Interviewer: The target is a response regulator from Cytophagales, possibly a single domain of it: MASDLSKKKILLAEDDGDDRQFFVDFLGDRTDIELLPSVTTGVEVIDYLSGISWPEALPNIIILDQNMPKMNGIETLRSIKSTTWFSRMEVVIYSTYVGRELIDEGRKLGAVLVKSKPVTKEGYNEMMDEILTVCGSISVG

The starting design is a 66-residue minibinder: MRYRRFLGLSDEEAIEASFVIRKRLRRLALRPRTPENEREYEAALEAQDEVHDYLGDRELARELRQ

Here is the predicted structure of the unmutated complex.
């Protein structure tokens, strides 16, 4: 496959197995992204990232469920952004409930978006389109 | 008041209710698209909006006390 730079590697951190399955089922046929195997806690995110020794292997975008056991989305975001090596990755927080406090804290810590979890295939694809637009590429020409 | 059924819940209880309602929404989305199933889905969606409005008002109330 001729390589180009446009395919974004996406890591999902989500503890709910049905929501992990929705993510794969609704987004898995897209050709503009690569869905990495998901993890289930913020601790697993940090462990995964710490095991990568090559910048090109890092995810481009991490989507964090806010409501994860052990280490929630905001805590994970803080840890990612406090580490220079990881800080270049774009982070999205998504949650069943998105209130003003979550939006404010997420943006203060450097999340690129804070979104409500979709329920339908159309919603998941609209969310991914928005994520790619905001995190999108970079320079034209 | 739109969220009368959720009045008196703590934040934790209301958040749990929101998770339960989302779980119901997922199950309803898998059912055949009959008029009755559509009505149930819409009712669950309304309940979710209500519990989220309740949580939002509680956030505001906390901020105003500070």
């Amino acid at each position: 496959m001729a390589s180009d730079l446009s395919k974004k590697k996406i890591l999902l951190a989500e503890d709910d197995g049905d929501d992990r399955q929705f993510f794969v089922d609704f987004l898995g046929d897209r050709t503009d992204i690569e869905l990495l195997p998901s993890v289930t806690t913020g601790v697993e995110v940090i462990d995964y990232l710490s095991g990568i020794s090559w910048p090109e292997a890092l995810p481009n975008i991490i989507i964090l469920d806010q409501n994860m056991p052990k280490m929630n989305g905001i805590e994970t975001l803080r840890s990612i952004k406090s580490t220079t090596w990881f800080s270049r990755m774009e982070v999205v927080i998504y949650s069943t409930y998105v209130g003003r406090e979550l939006i404010d804290e997420g943006r203060k810590l450097g999340a690129v978006l804070v979104k409500s979890k979709p329920v339908t295939k159309e919603g998941y694809n609209e969310m991914m389109d928005e994520i790619l637009t905001v995190c999108g590429s970079i320079s034209v020409g | 008041m739109r969220y009368r059924r959720f009045l008196g819940l703590s934040d934790e209880e209301a958040i749990e209710a929101s998770f339960v309602i989302r779980k119901r929404l997922r199950r309803l989305a898998l059912r055949p698209r009959t008029p009755e199933n559509e009505r149930e889905y819409e009712a669950a969606l309304e309940a979710q909006d209500e519990v989220h409005d309740y949580l939002g008002d509680r956030e505001l109330a906390r901020e105003l006390r500070q």

How does it sit on the target?

Designer: All structures and binding outcomes here are computed, not measured. On the binder's first helix, F19 rests against target N67 and T96, while R22 and R26 both form salt bridges with target D19. On its second helix, H52, L55, G56 and E59 gather around target Y97, and R62 and E63 pair with target E101 and R100, respectively.

Interviewer: Is the E63R candidate a poorer binder than the start?

Designer: Yes, it is predicted to be poorer. Binder E63 pairs with target R100, and with arginine there, no reliable pose emerges. The swap probably turns attraction into repulsion.

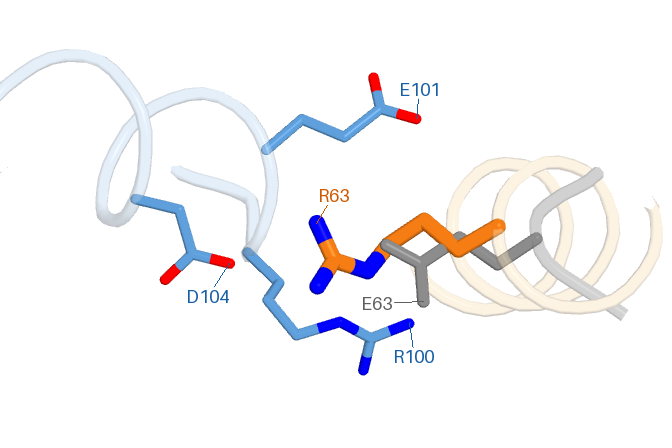
E63R near target R100, E101 and D104, with the old side chain gray, the new one orange and target residues blue. The close-ups each come from a single predicted structure, whose polar contacts are dashed; only those that persist from model to model count as bonds in the text.

Interviewer: How does E40Q alter recognition of the target?

Designer: Predicted recognition worsens. Binder E40, on the second helix, has no lasting target contact, yet the candidate's placement becomes uncertain. The contacts don't explain this.

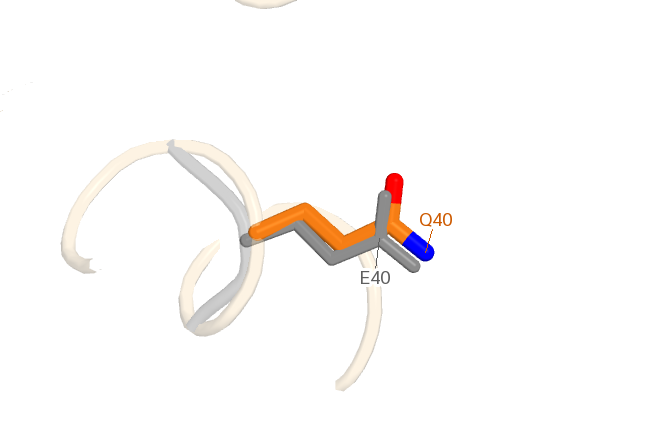
E40Q, with no target residue close enough to draw.

Interviewer: Is L25K bad news for binding?

Designer: Neither good nor bad, as modelled. Binder L25, on the first helix, only grazes target V119. Lysine finds no steady partner, and the binder sits differently. The start remains the working design.

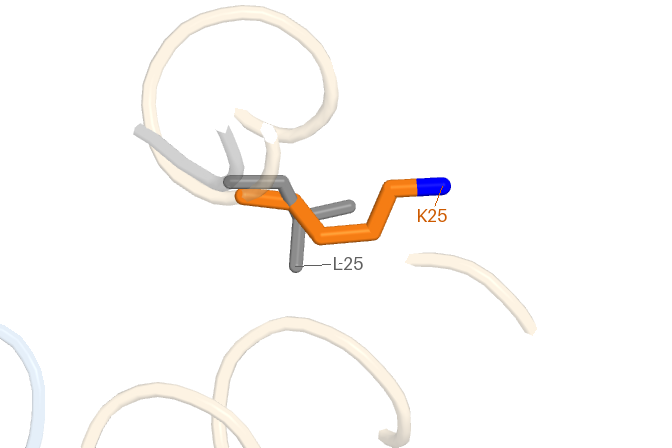
L25K, with no target residue in view.

Interviewer: Does E59Q make a poorer binder?

Designer: Yes, a far poorer one in the predictions. Binder E59 hydrogen-bonds to target Y97 and the backbone of target R100. Glutamine is similar in size but yields no dependable pose, suggesting that the site favors a carboxylate as its hydrogen-bond acceptor, even with target E101 nearby.

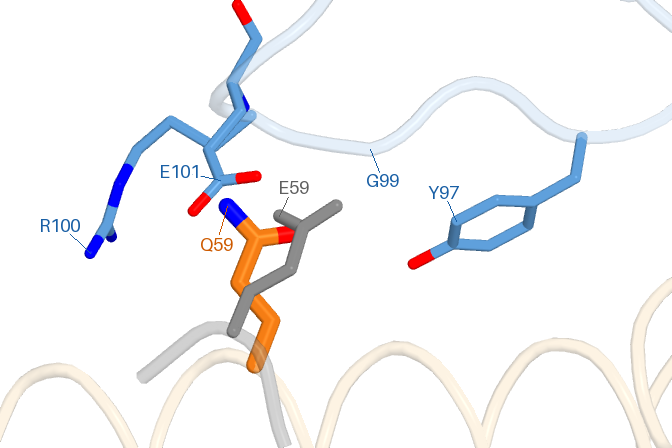
E59Q beside target Y97, G99, R100 and E101.

Interviewer: What does L60Q do to recognition?

Designer: Computed recognition is essentially unchanged. Neither side chain at this second-helix position holds a target contact. Binder R26 gains packing against target D19, with no evident benefit, so the leucine stays.

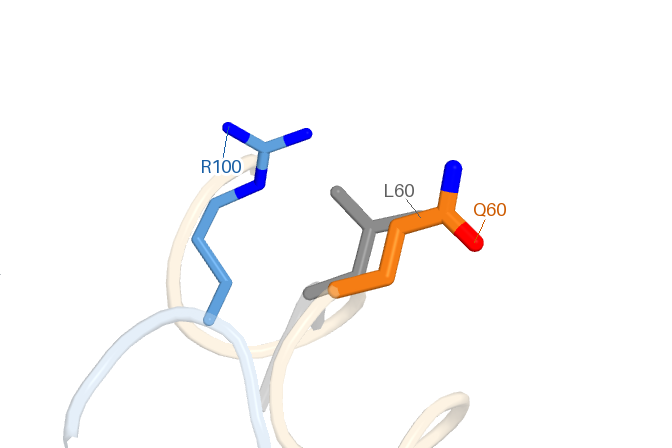
L60Q near target R100.

Interviewer: Does L25F spell trouble for binding?

Designer: Yes, predicted binding is much worse. Where binder L25 brushes target V119, phenylalanine leaves the complex without a convincing arrangement. Since flexible lysine is tolerated, the rigid, bulky ring may be hard to accommodate.

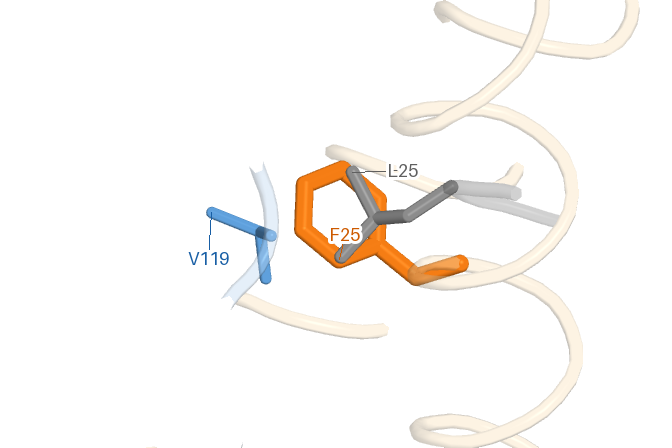
L25F beside target V119.

Interviewer: Is E59R a poorer binder than the working design?

Designer: Yes, it is expected to be poorer. The binder shifts, and arginine keeps none of the glutamate's contacts around target Y97 and R100. That fits a need for an acceptor, since arginine's side chain donates hydrogen bonds.

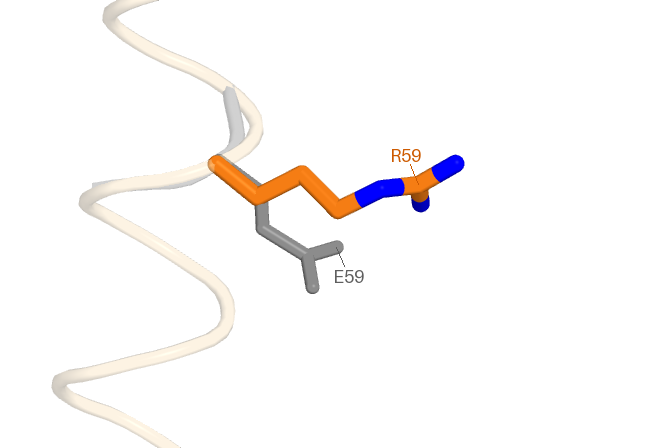
E59R, with no target residue near enough to show.

Interviewer: How does R22Q change recognition?

Designer: Predicted recognition improves, and this becomes the working design. Binder R22 pairs with target D19 but lies close to the positive target K117. Glutamine gives up the salt bridge, hydrogen-bonds to the backbone of target T96 and still touches target T96 and V119. Relief from repulsion may help, though the neighbors also rearrange. Binder K23 gains a salt bridge with target D18, binder R26 loses one with target D16, and binder F19 moves from target N67 and T96 to D16.

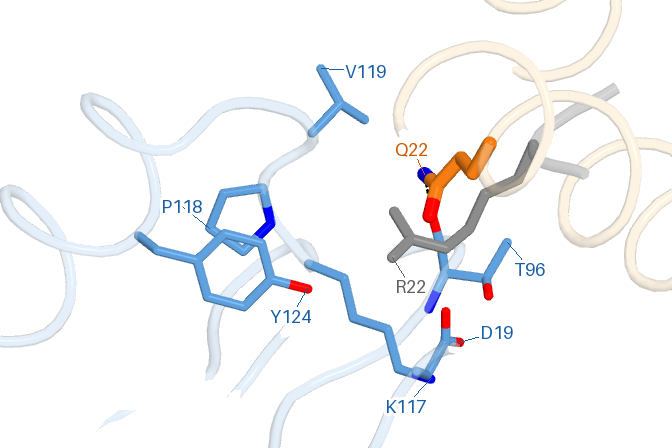
R22Q among target D19, T96, K117, P118, V119 and Y124.

Interviewer: Is F19K bad news for that design?

Designer: No, the prediction is good news, and the swap is kept. Binder F19 lies against target D16, whereas lysine lightly touches target T96. A salt bridge between binder R27 and target D18 is lost. Lysine may suit these acidic surroundings better than an oily ring, but it makes no new salt bridge to account for the gain.

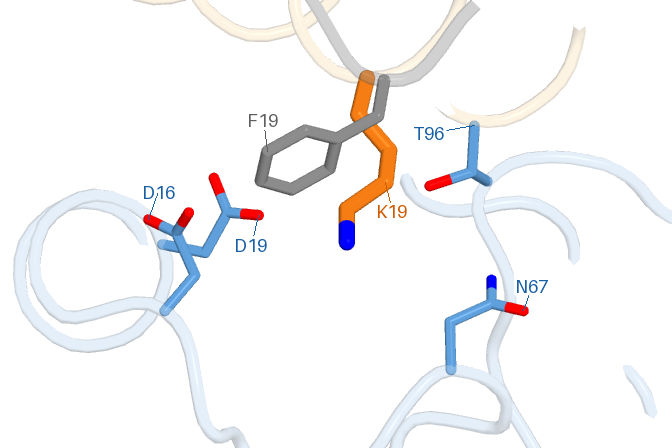
F19K near target D16, D19, N67 and T96.

Interviewer: Does R26Y give a poorer binder?

Designer: Yes, far poorer as computed. Binder R26 now pairs with target D19, lies against target F22, F26 and V119, and hydrogen-bonds to target Y124 and the P118 backbone. Tyrosine holds none of these, and the pose changes. It presumably cannot match arginine's combination of charge, reach and hydrogen-bond donors.

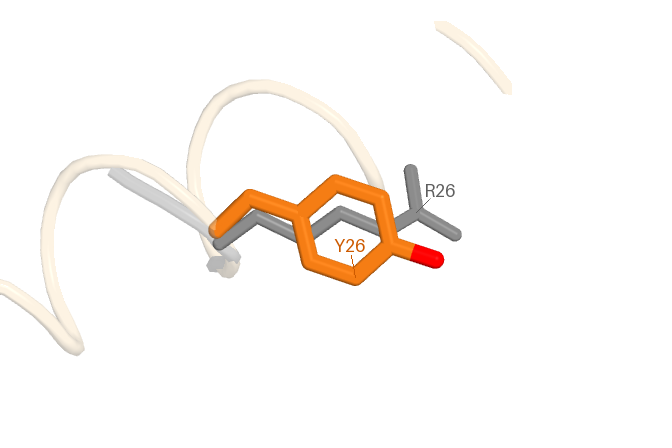
R26Y, with no target residue in view.

Interviewer: How does Y41F affect recognition?

Designer: Modelled recognition improves, so it joins R22Q/F19K in the working design. Binder Y41, on the second helix, skims target V119 and T120, while phenylalanine settles against T120. Removing the hydroxyl may let the ring fit more closely without burying a polar group.

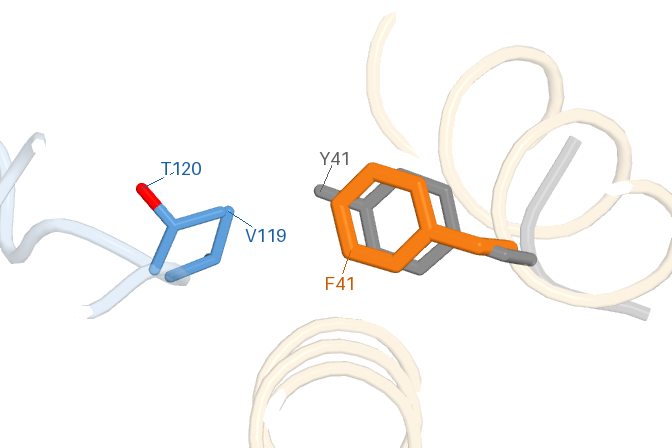
Y41F beside target V119 and T120.

Interviewer: Is H52W bad for binding?

Designer: Neither good nor bad in the predictions, and it isn't kept. Both side chains lie against target Y97 and hydrogen-bond to the backbone of target T96. Tryptophan also reaches target S116, and binder E63 regains its salt bridge with target R100, but these additions bring no clear advantage.

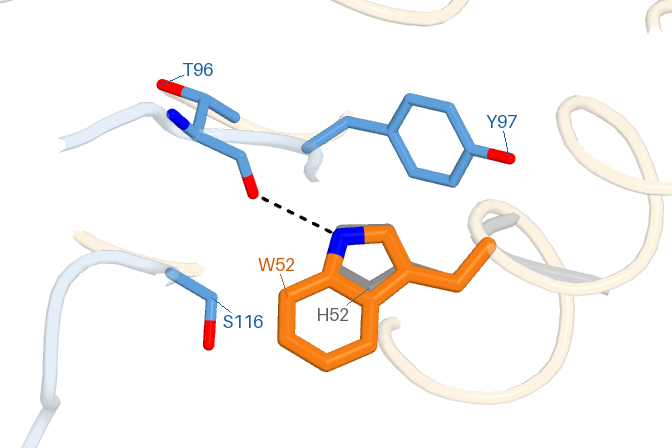
H52W beside target T96, Y97 and S116.

Interviewer: Is the E59K candidate a poorer binder?

Designer: Yes, its predicted binding is poorer. Lysine forms a salt bridge with target E101, but gives up the glutamate's hydrogen bonds to target Y97 and the backbone of target R100 and E101. Binder R62 also loses its pairing with target E101. The original network appears to be worth more than the new charge match.

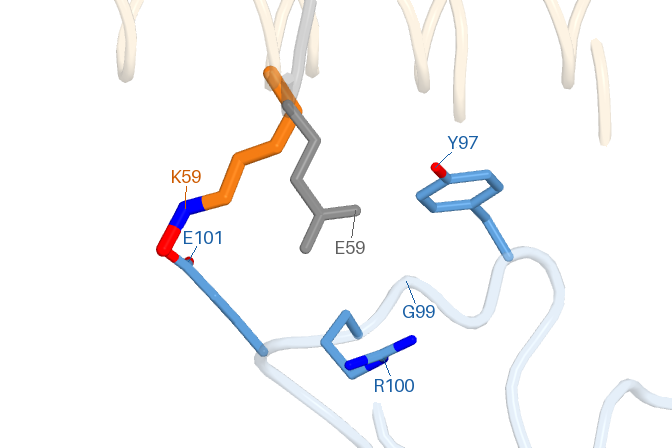
E59K beside target Y97, G99, R100 and E101.

Interviewer: What happens to recognition with R26I?

Designer: It worsens sharply in the model. The arginine's links to target D19, P118 and Y124 disappear, isoleucine finds no lasting contact, and the binder is repositioned. Together with the tyrosine result, this suggests that hydrophobic bulk cannot replace those polar interactions.

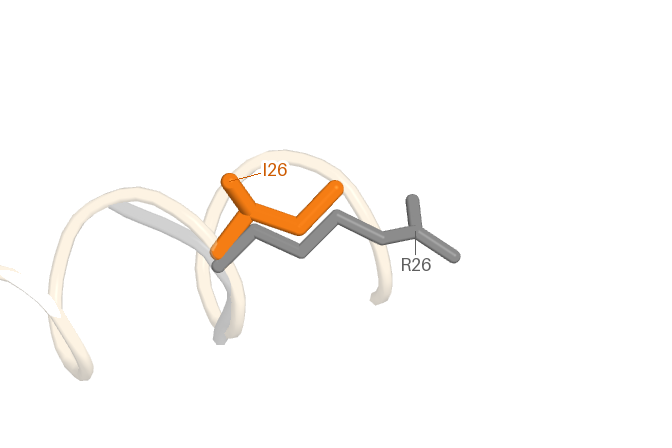
R26I, with no target residue close enough to draw.

Interviewer: Is L55M bad news?

Designer: Neither good nor bad for expected binding, so binder L55 stays. Leucine and methionine both lean on target Y97, and either hydrophobic side chain seems adequate.

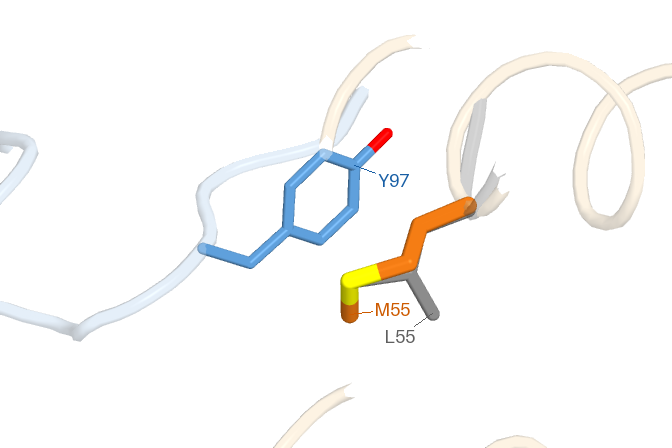
L55M beside target Y97.

Interviewer: Does L30S make a poorer binder?

Designer: Yes, it is predicted to be much poorer. Binder L30, on the first helix, nestles against target F22 and F26. Serine makes no steady contact, and the pose changes. It is probably too small and polar to cover that aromatic patch.

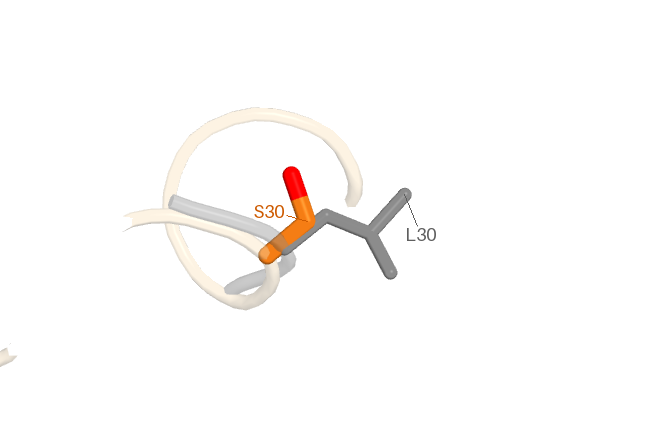
L30S, with no target residue near enough to show.

Interviewer: Which design comes out best overall?

Designer: The one carrying F19K/R22Q/Y41F, which is predicted to bind far better than the start and has a confidently modelled interface: MRYRRFLGLSDEEAIEASKVIQKRLRRLALRPRTPENEREFEAALEAQDEVHDYLGDRELARELRQ

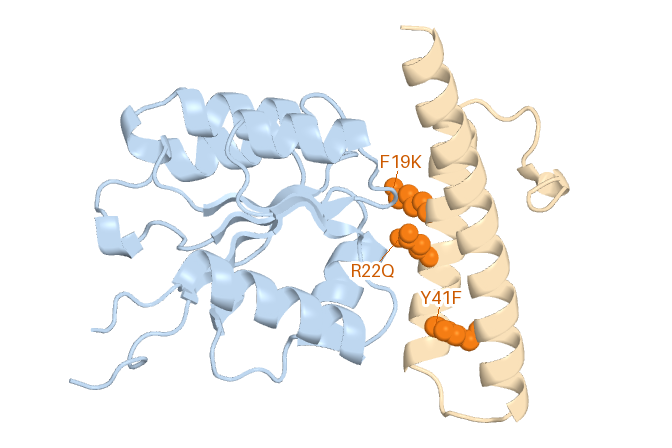
The whole final complex, with the target pale blue, the binder pale orange and the F19K/R22Q/Y41F side chains as orange spheres.

Interviewer: What does this target want from a binder?

Designer: The predictions favor three anchors on the binder: arginine at 26 to reach target D19, P118 and Y124, a hydrophobic side chain such as leucine at 30 against target F22 and F26, and glutamate at 59 to hydrogen-bond with target Y97 and the nearby backbone.

Around those anchors, they favor neutral glutamine at binder position 22 and lysine at 19, both by target T96, and phenylalanine at 41 against target T120. There is latitude beside target Y97, where the binder can carry histidine or tryptophan at 52 and leucine or methionine at 55. The predictions argue against replacing the anchors, putting phenylalanine at binder position 25, reversing the charge at 63, or changing binder E40 to glutamine, even though it makes no steady contact with the target.